# Designing a minibinder for a DUF2969 protein

The surface this binder covers has two parts: the exposed edge of a β-strand and the face of a neighbouring helix. They belong to a DUF2969 domain-containing protein from Streptococcaceae. The 79-residue binder pairs its first strand with that edge and lays its second helix alongside.

Target sequence: MSKKKDTEIEVIDTKTGVQVKSGKKIIADINEENGSFVVVASGKELAVTRNFADAMEEAIKAYNLGA

Starting binder: DEEEEEGRFKLRLKITRDIDIDVLLNIVAEASKNIPLEALEVKVERKDGKPEPEIIAYFRGGSDYAIMFAARFYFLLRN

Structure prediction before any mutation:
């Protein structure tokens, strides 16, 4: 019988936005550019959103955290 | 029995800019309004004499409240 573990996400402040991590793995970088938020994961642009909350959602969806 | 304790969503916010701790606590309070937090921790690490605060928030269920909290927090932090 296994226990469900906590999902852990770390968000680190950067000059232009934030870096989102899970453990040692960087799952996305979110950077503000011209009033939009650009989400980059694995060296690829995943999304451009109009607000930070949507950018965070895209980052977490990319990590596939099925909570 | 197959009863399992449901896991939490743990959000750790690391602040790397200079900020007054009193100001930081006010931002945390504002960001948390109307968000059902399971728990909240504020830790202050010191590195080379500088405080490096971390905010650890726990949310039950999925990521929706964590995203809302983080978005409010960083909006307030930058403005």

All structures and binding effects here come from computation rather than experiment, and they may be mistaken. Each step makes three substitutions in the parent, the best binder so far. Target residues are always labelled as such, and all others are the binder's.

## Step 1

F9 rests on target T7 and I9, while G61 makes no lasting contact. Y74 touches target V11, D13, V18 and F52, hydrogen-bonding to the backbone of that valine. What follows from F9->T, G61->I and Y74->S?

The set is predicted to diminish binding greatly and is discarded. T9 only grazes its partners, and S74 keeps only target F52. Shrinking two aromatic side chains probably leaves nonpolar surface uncovered.

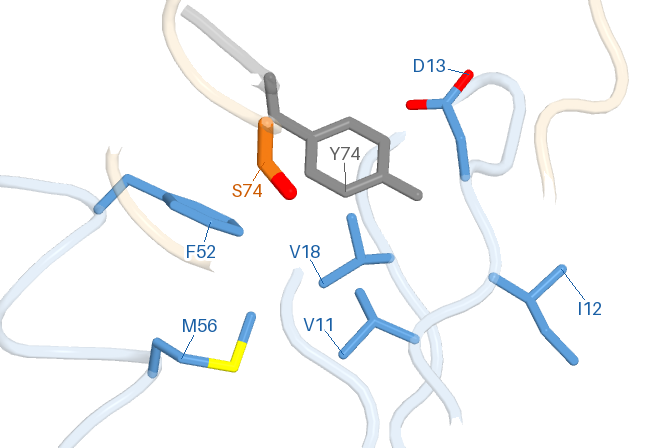
Y74->S is shown near target V11, V18 and F52, with the old side chain gray, the new one orange and target residues blue. In every panel, a dashed line is a polar contact in that particular model; the text counts only contacts that most of the models share.

## Step 2

In the first strand, L13 lies against target V11, whereas D1 and P53 have no stable target partners. How do D1->S, L13->Y and P53->A fare?

They are predicted to boost binding, and this variant becomes the parent. Y13 still meets target V11. Y74 leaves target V11 and D13 for target G17 and F37, adding a hydrogen bond to target E32. The larger ring at 13 may steer Y74 into this position, though no substitution is tested alone.

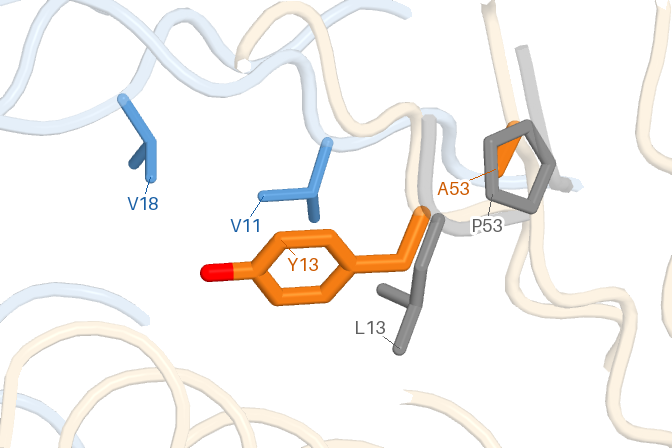
L13->Y and P53->A appear with target V11 and V18.

## Step 3

E4 brushes target K4, Y13 covers target V11, and T16 hydrogen-bonds to the backbone of target D13. What happens with E4->W, Y13->L and T16->H?

Predicted binding diminishes, so the parent stays. W4 and H16 make little contact. L13 retains target V11, but Y74 loses target E32 and F37, supporting the idea that Y13 helps position it.

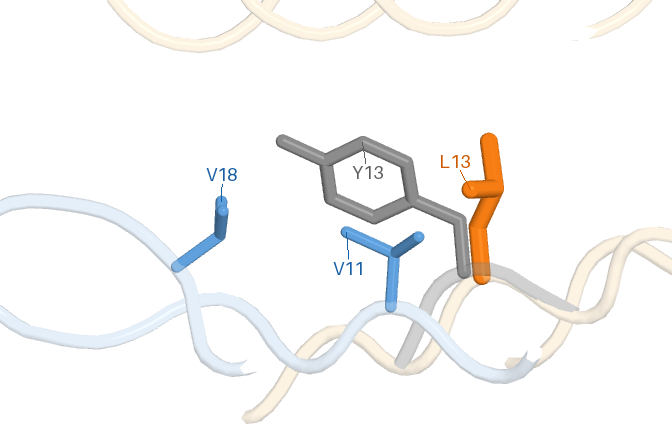
Y13->L is drawn beside target V11 and V18.

## Step 4

Y13 sits on target V11, Y58 in the third strand skims target D6, and F75 has no steady partner. What do Y13->I, Y58->A and F75->L do?

Together they are expected to diminish binding and are dropped. I13 scarcely reaches target V11, and Y74 loses its bond to target E32. Isoleucine may be too short to stand in for the ring.

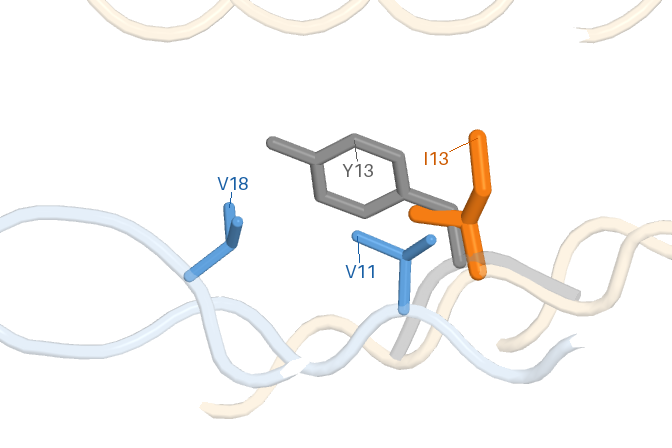
Target V11 and V18 accompany Y13->I.

## Step 5

Y74 nestles among target G17, V18, F37 and F52 and bonds to target E32. In the loops, G7 grazes target K4 to D6 and R17 forms a salt bridge with target D13. What is the effect of G7->V, R17->T and Y74->W?

The computed effect is diminished binding, leaving the parent in place. W74 keeps only target F37 and F52, T17 loses the bridge, and R8 and R78 each lose a hydrogen bond. Tryptophan offers a larger ring but lacks the hydroxyl that likely suits target E32.

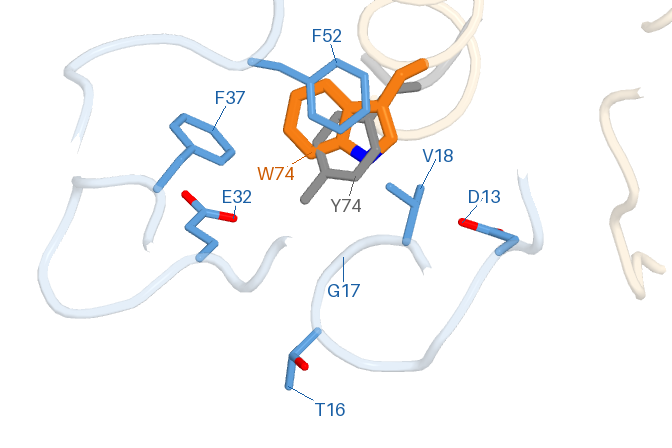
Y74->W is shown among target V18, E32, F37 and F52.

## Step 6

On the second helix, I67 spans target A53, M56, E57 and I60. E4 lightly touches target K4, and Y13 meets target V11. Where do E4->W, Y13->I and I67->W lead?

They are predicted to diminish binding sharply, and none is kept. W67 gains target I9 but gives up target A53 and E57, while K10's salt bridge and Y74's hydrogen bond disappear. The other two substitutions appeared in milder setbacks, suggesting that tryptophan fits poorly between the helices.

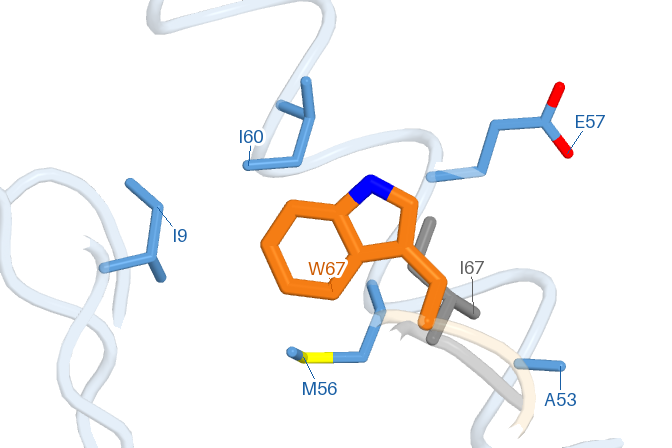
I67->W appears with target I9, A53, M56, E57 and I60.

## Step 7

K10 pairs with the target strand and forms a salt bridge to target E8. Y13 contacts target V11, and A70 just reaches target F52. How does binding respond to K10->R, Y13->I and A70->I?

It is predicted to diminish, so the parent remains. R10 preserves the lysine's contacts, and I70 settles against target V11, F52 and M56. Yet Y74 again loses target E32, and the added packing apparently fails to offset losing Y13.

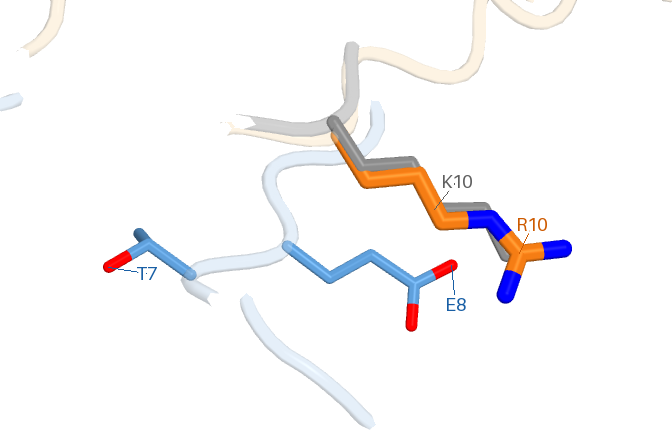
K10->R is drawn with target T7 and E8.

## Step 8

F9 covers target T7 and I9, R17 pairs with target D13, and F75 lacks a regular contact. What comes of F9->W, R17->M and F75->I?

Modelled binding diminishes, and the variant is set aside. W9 additionally reaches target I60 and L11 presses on target V11, but M17 cannot form the salt bridge. These mixed changes do not identify a cause.

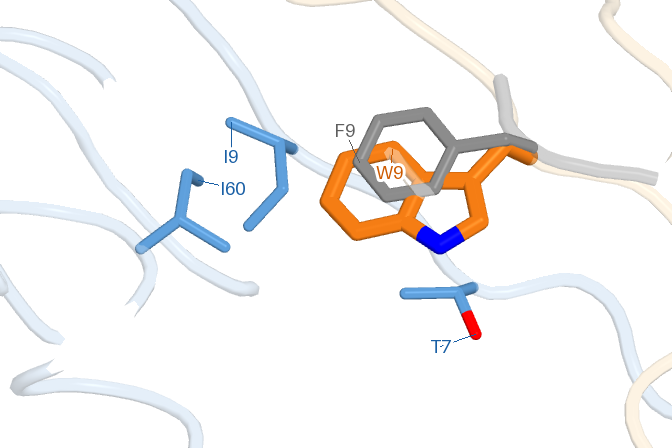
F9->W is shown beside target T7, I9 and I60.

## Step 9

R8 makes a salt bridge with target D6, and Y13 touches target V11. R78 bridges to target D13 and hydrogen-bonds to the backbone of target T14 and G17. What about R8->H, Y13->I and R78->T?

This combination is predicted to diminish binding and is not retained. H8 keeps the backbone pairing without the salt bridge, T78 loses contact, and Y74 releases target E32. The resemblance to steps 4 and 7 suggests that losing Y13 could suffice.

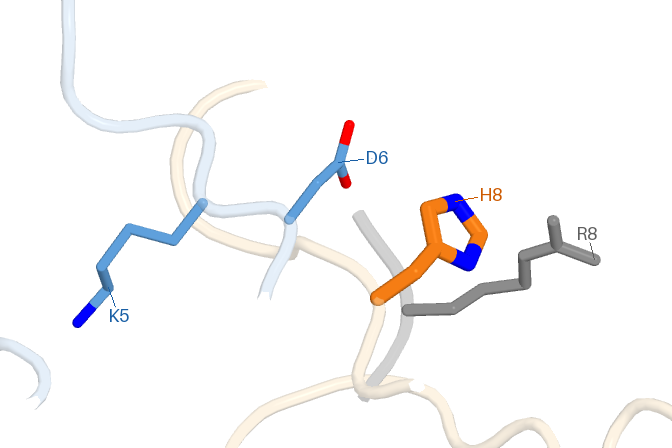
R8->H appears near target K5 and D6.

## Step 10

R78 engages target D13, T14 and G17 from the helix end. E3 has no stable partner, and E6 brushes target K4. What results from E3->D, E6->Q and R78->V?

Predicted binding is essentially unchanged, and the parent is kept. None of the new residues holds the target, although T16 gains a backbone hydrogen bond to target D13. The arginine's bonds seem dispensable, perhaps because water competes for them.

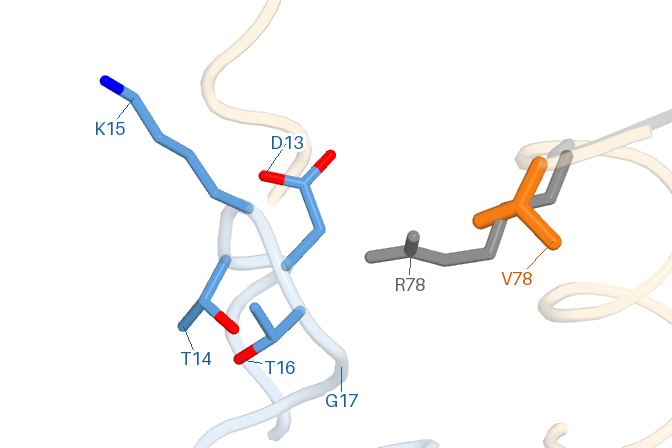
R78->V is drawn with target D13 through G17.

## Step 11

R12 and K14 pair with the target strand and form salt bridges to target E8 and E10, respectively. R17 bridges to target D13. How do R12->H, K14->V and R17->F affect binding?

It stays about level in the prediction, so the parent continues. All three salt bridges vanish, but H12 and V14 retain the backbone bonds and lie against target E10 and I12. Strand pairing appears to matter more than charge here.

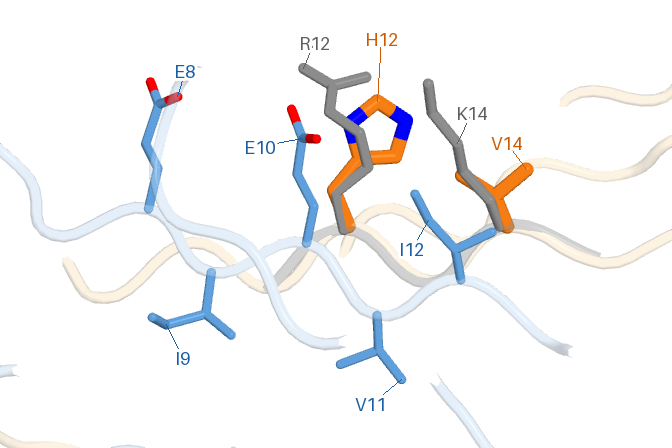
K14->V and R12->H are shown along target E8 through I12.

## Step 12

E4 skims target K4, while R8 and R17 pair with target D6 and D13. What do E4->D, R8->Q and R17->K bring?

They leave expected binding much the same and are not adopted. D4 gains a backbone hydrogen bond to target K4, K17 hardly touches target D13, and Q8 keeps only its backbone bonds. Once more, the salt bridges look optional.

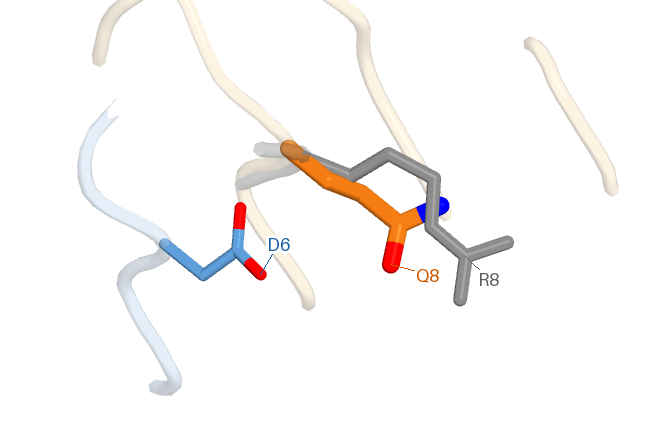
R8->Q appears beside target D6.

## Step 13

E6 grazes target K4, and L11, midway along the strand, lightly meets target V11 and I9. R78 holds target D13, T14 and G17. What happens after E6->Q, L11->S and R78->P?

Binding is predicted to diminish markedly, and the parent stands. S11 contacts target I9, but P78 has no partner, K14 loses target I12 and D13, and Y74 loses target E32. Since step 10 tolerates Q6 and the arginine's removal, likely causes are proline distorting the helix, serine removing hydrophobic bulk, or both.

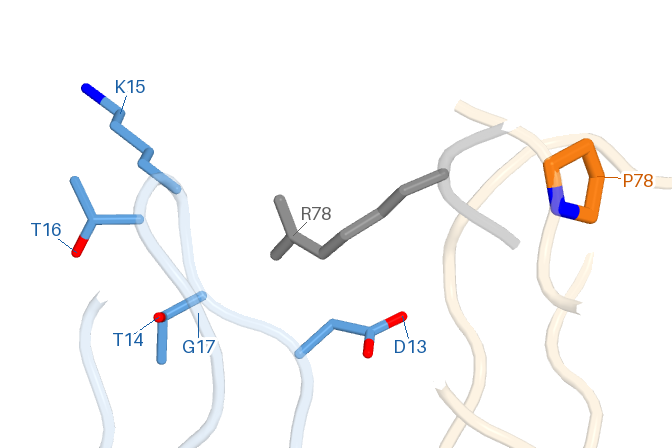
Target D13 through G17 are shown with R78->P.

## Step 14

E6 brushes target K4, R8 pairs with target D6, and Y74 contacts target G17, V18, E32, F37 and F52. How do E6->Q, R8->Y and Y74->I turn out?

They greatly diminish computed binding and are rejected. Y8 maintains the backbone bonds, but I74 reaches only target F52, and K14 loses target I12 and D13. Positions 6 and 8 have tolerated change, so the missing ring and hydroxyl at 74 are the likelier cause.

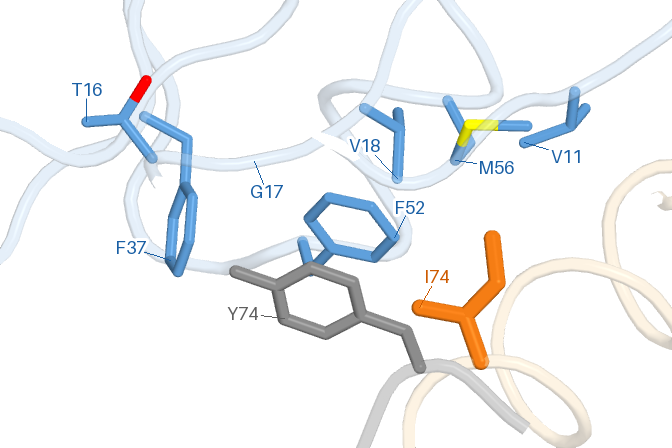
Y74->I is drawn among target G17, V18, F37 and F52.

## Step 15

L11 skims target I9 and V11, R12 shares backbone hydrogen bonds with both, and Y13 rests on target V11. What follows from L11->E, R12->P and Y13->F?

These are predicted to diminish binding severely, so the parent is unchanged. The variant cannot be placed reliably on the target, leaving its contacts unknown. Proline lacks the amide hydrogen needed for pairing, and glutamate would bring charge near nonpolar residues. Either could disrupt the interface.

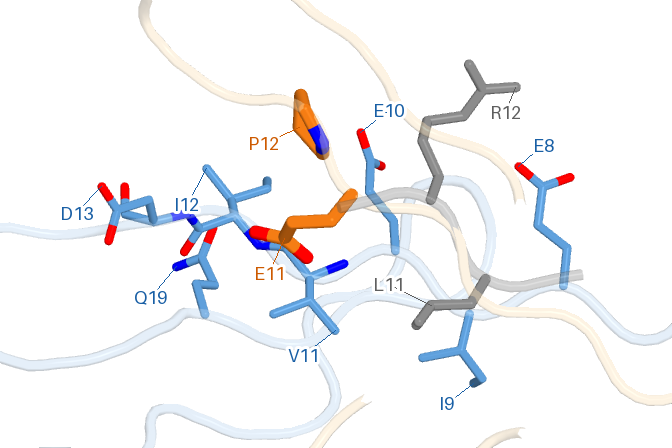
R12->P and L11->E, overlaid on the parent's pose, appear along target E8 through D13.

## Step 16

In the second helix, A71 touches target A53, while D64 and F73 make no lasting target contact. What is the effect of D64->A, A71->E and F73->I?

The three are predicted to boost binding and pass into the new parent. E71 lies against target F52 and A53 and hydrogen-bonds to the latter's backbone, while F75 gains target F37. Glutamate plausibly caps a free amide at the start of the target helix, though A64 and I73 may contribute indirectly.

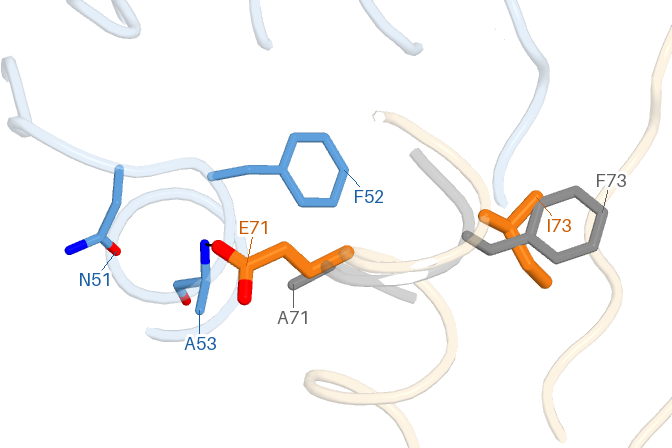
A71->E and F73->I are shown with target N51, F52 and A53.

## Step 17

Y13 meets target V11, R17 bridges to target D13, and E71 engages target F52 and A53. How do Y13->M, R17->H and E71->V compare?

Expected binding diminishes, and the parent is retained. M13 keeps target V11, and H17 hydrogen-bonds to target D13. V71 preserves the packing but not the hydrogen bond, while I67 loses target A53 and F75 loses target F37. This fits a useful cap, although removing Y13 may also matter.

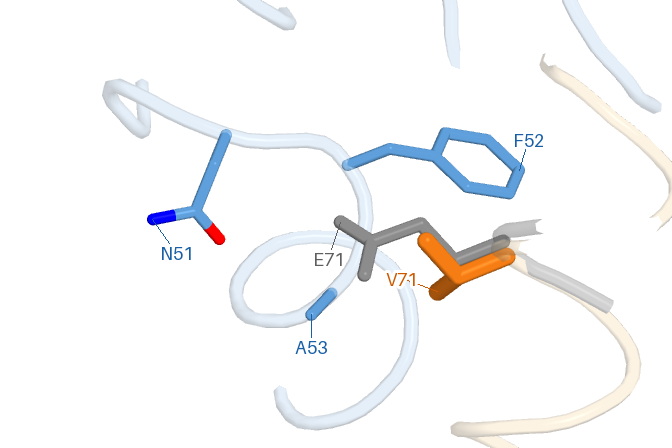
E71->V appears near target N51, F52 and A53.

## Step 18

K14 pairs with target V11 and D13 and touches target I12. E71 bonds to target A53, and Y74 reaches target E32 amid its packing contacts. What do K14->I, E71->L and Y74->L produce?

The prediction is strongly diminished binding, so they are discarded. I14 preserves its contacts, but L71 shifts to target M56, L74 keeps only target V18 and F52, and I67 loses most of its packing. Without the two side-chain hydrogen bonds, the helix probably sits less well, despite new polar contacts along the strand.

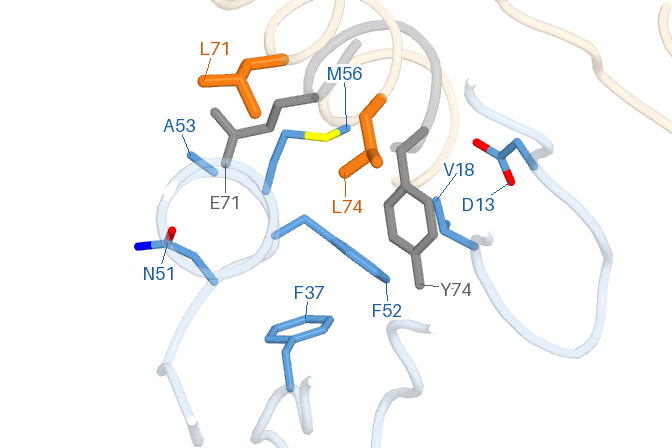
Y74->L and E71->L are drawn with target V18, F37, F52, A53 and M56.

## What this target wants

The best design carries D1->S, L13->Y and P53->A from step 2, plus D64->A, A71->E and F73->I from step 16. Together they are predicted to boost binding greatly over the start, with a confidently modelled interface.

Final binder: SEEEEEGRFKLRYKITRDIDIDVLLNIVAEASKNIPLEALEVKVERKDGKPEAEIIAYFRGGSAYAIMFAERIYFLLRN

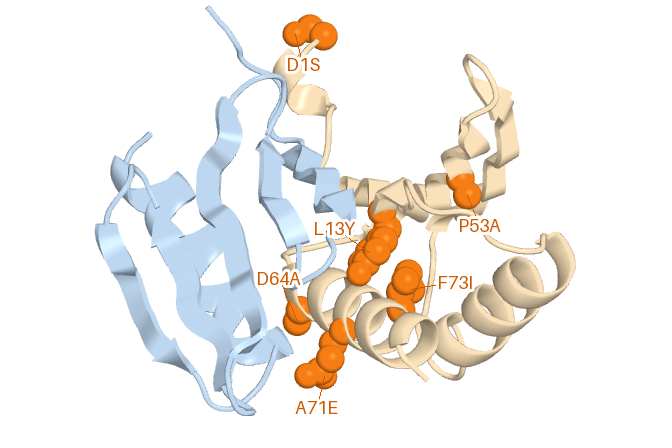
The final complex shows the target in pale blue, the binder in pale orange, and side chains changed from the start as orange spheres.

The predictions favor an unbroken binder strand from positions 8 to 14, paired with the target's backbone. Salt bridges from positions 8, 12, 14, 17 and 78 appear replaceable. The preferred strand has F9 and L11 over target I9 and V11, and tyrosine at 13, where every replacement accompanies weaker predicted binding.

On the helix, they favor a medium-sized hydrophobic residue at 67, a hydrogen-bond acceptor such as glutamate at 71, and phenylalanine at 75. Position 74 is best served by tyrosine, whose ring meets target V18, F37 and F52 while its hydroxyl reaches target E32.

Because substitutions come in groups, these individual roles remain inferences. The predictions argue against proline in the pairing strand or at the helix end, polar residues at 11, tryptophan at 67, and especially smaller side chains at 74.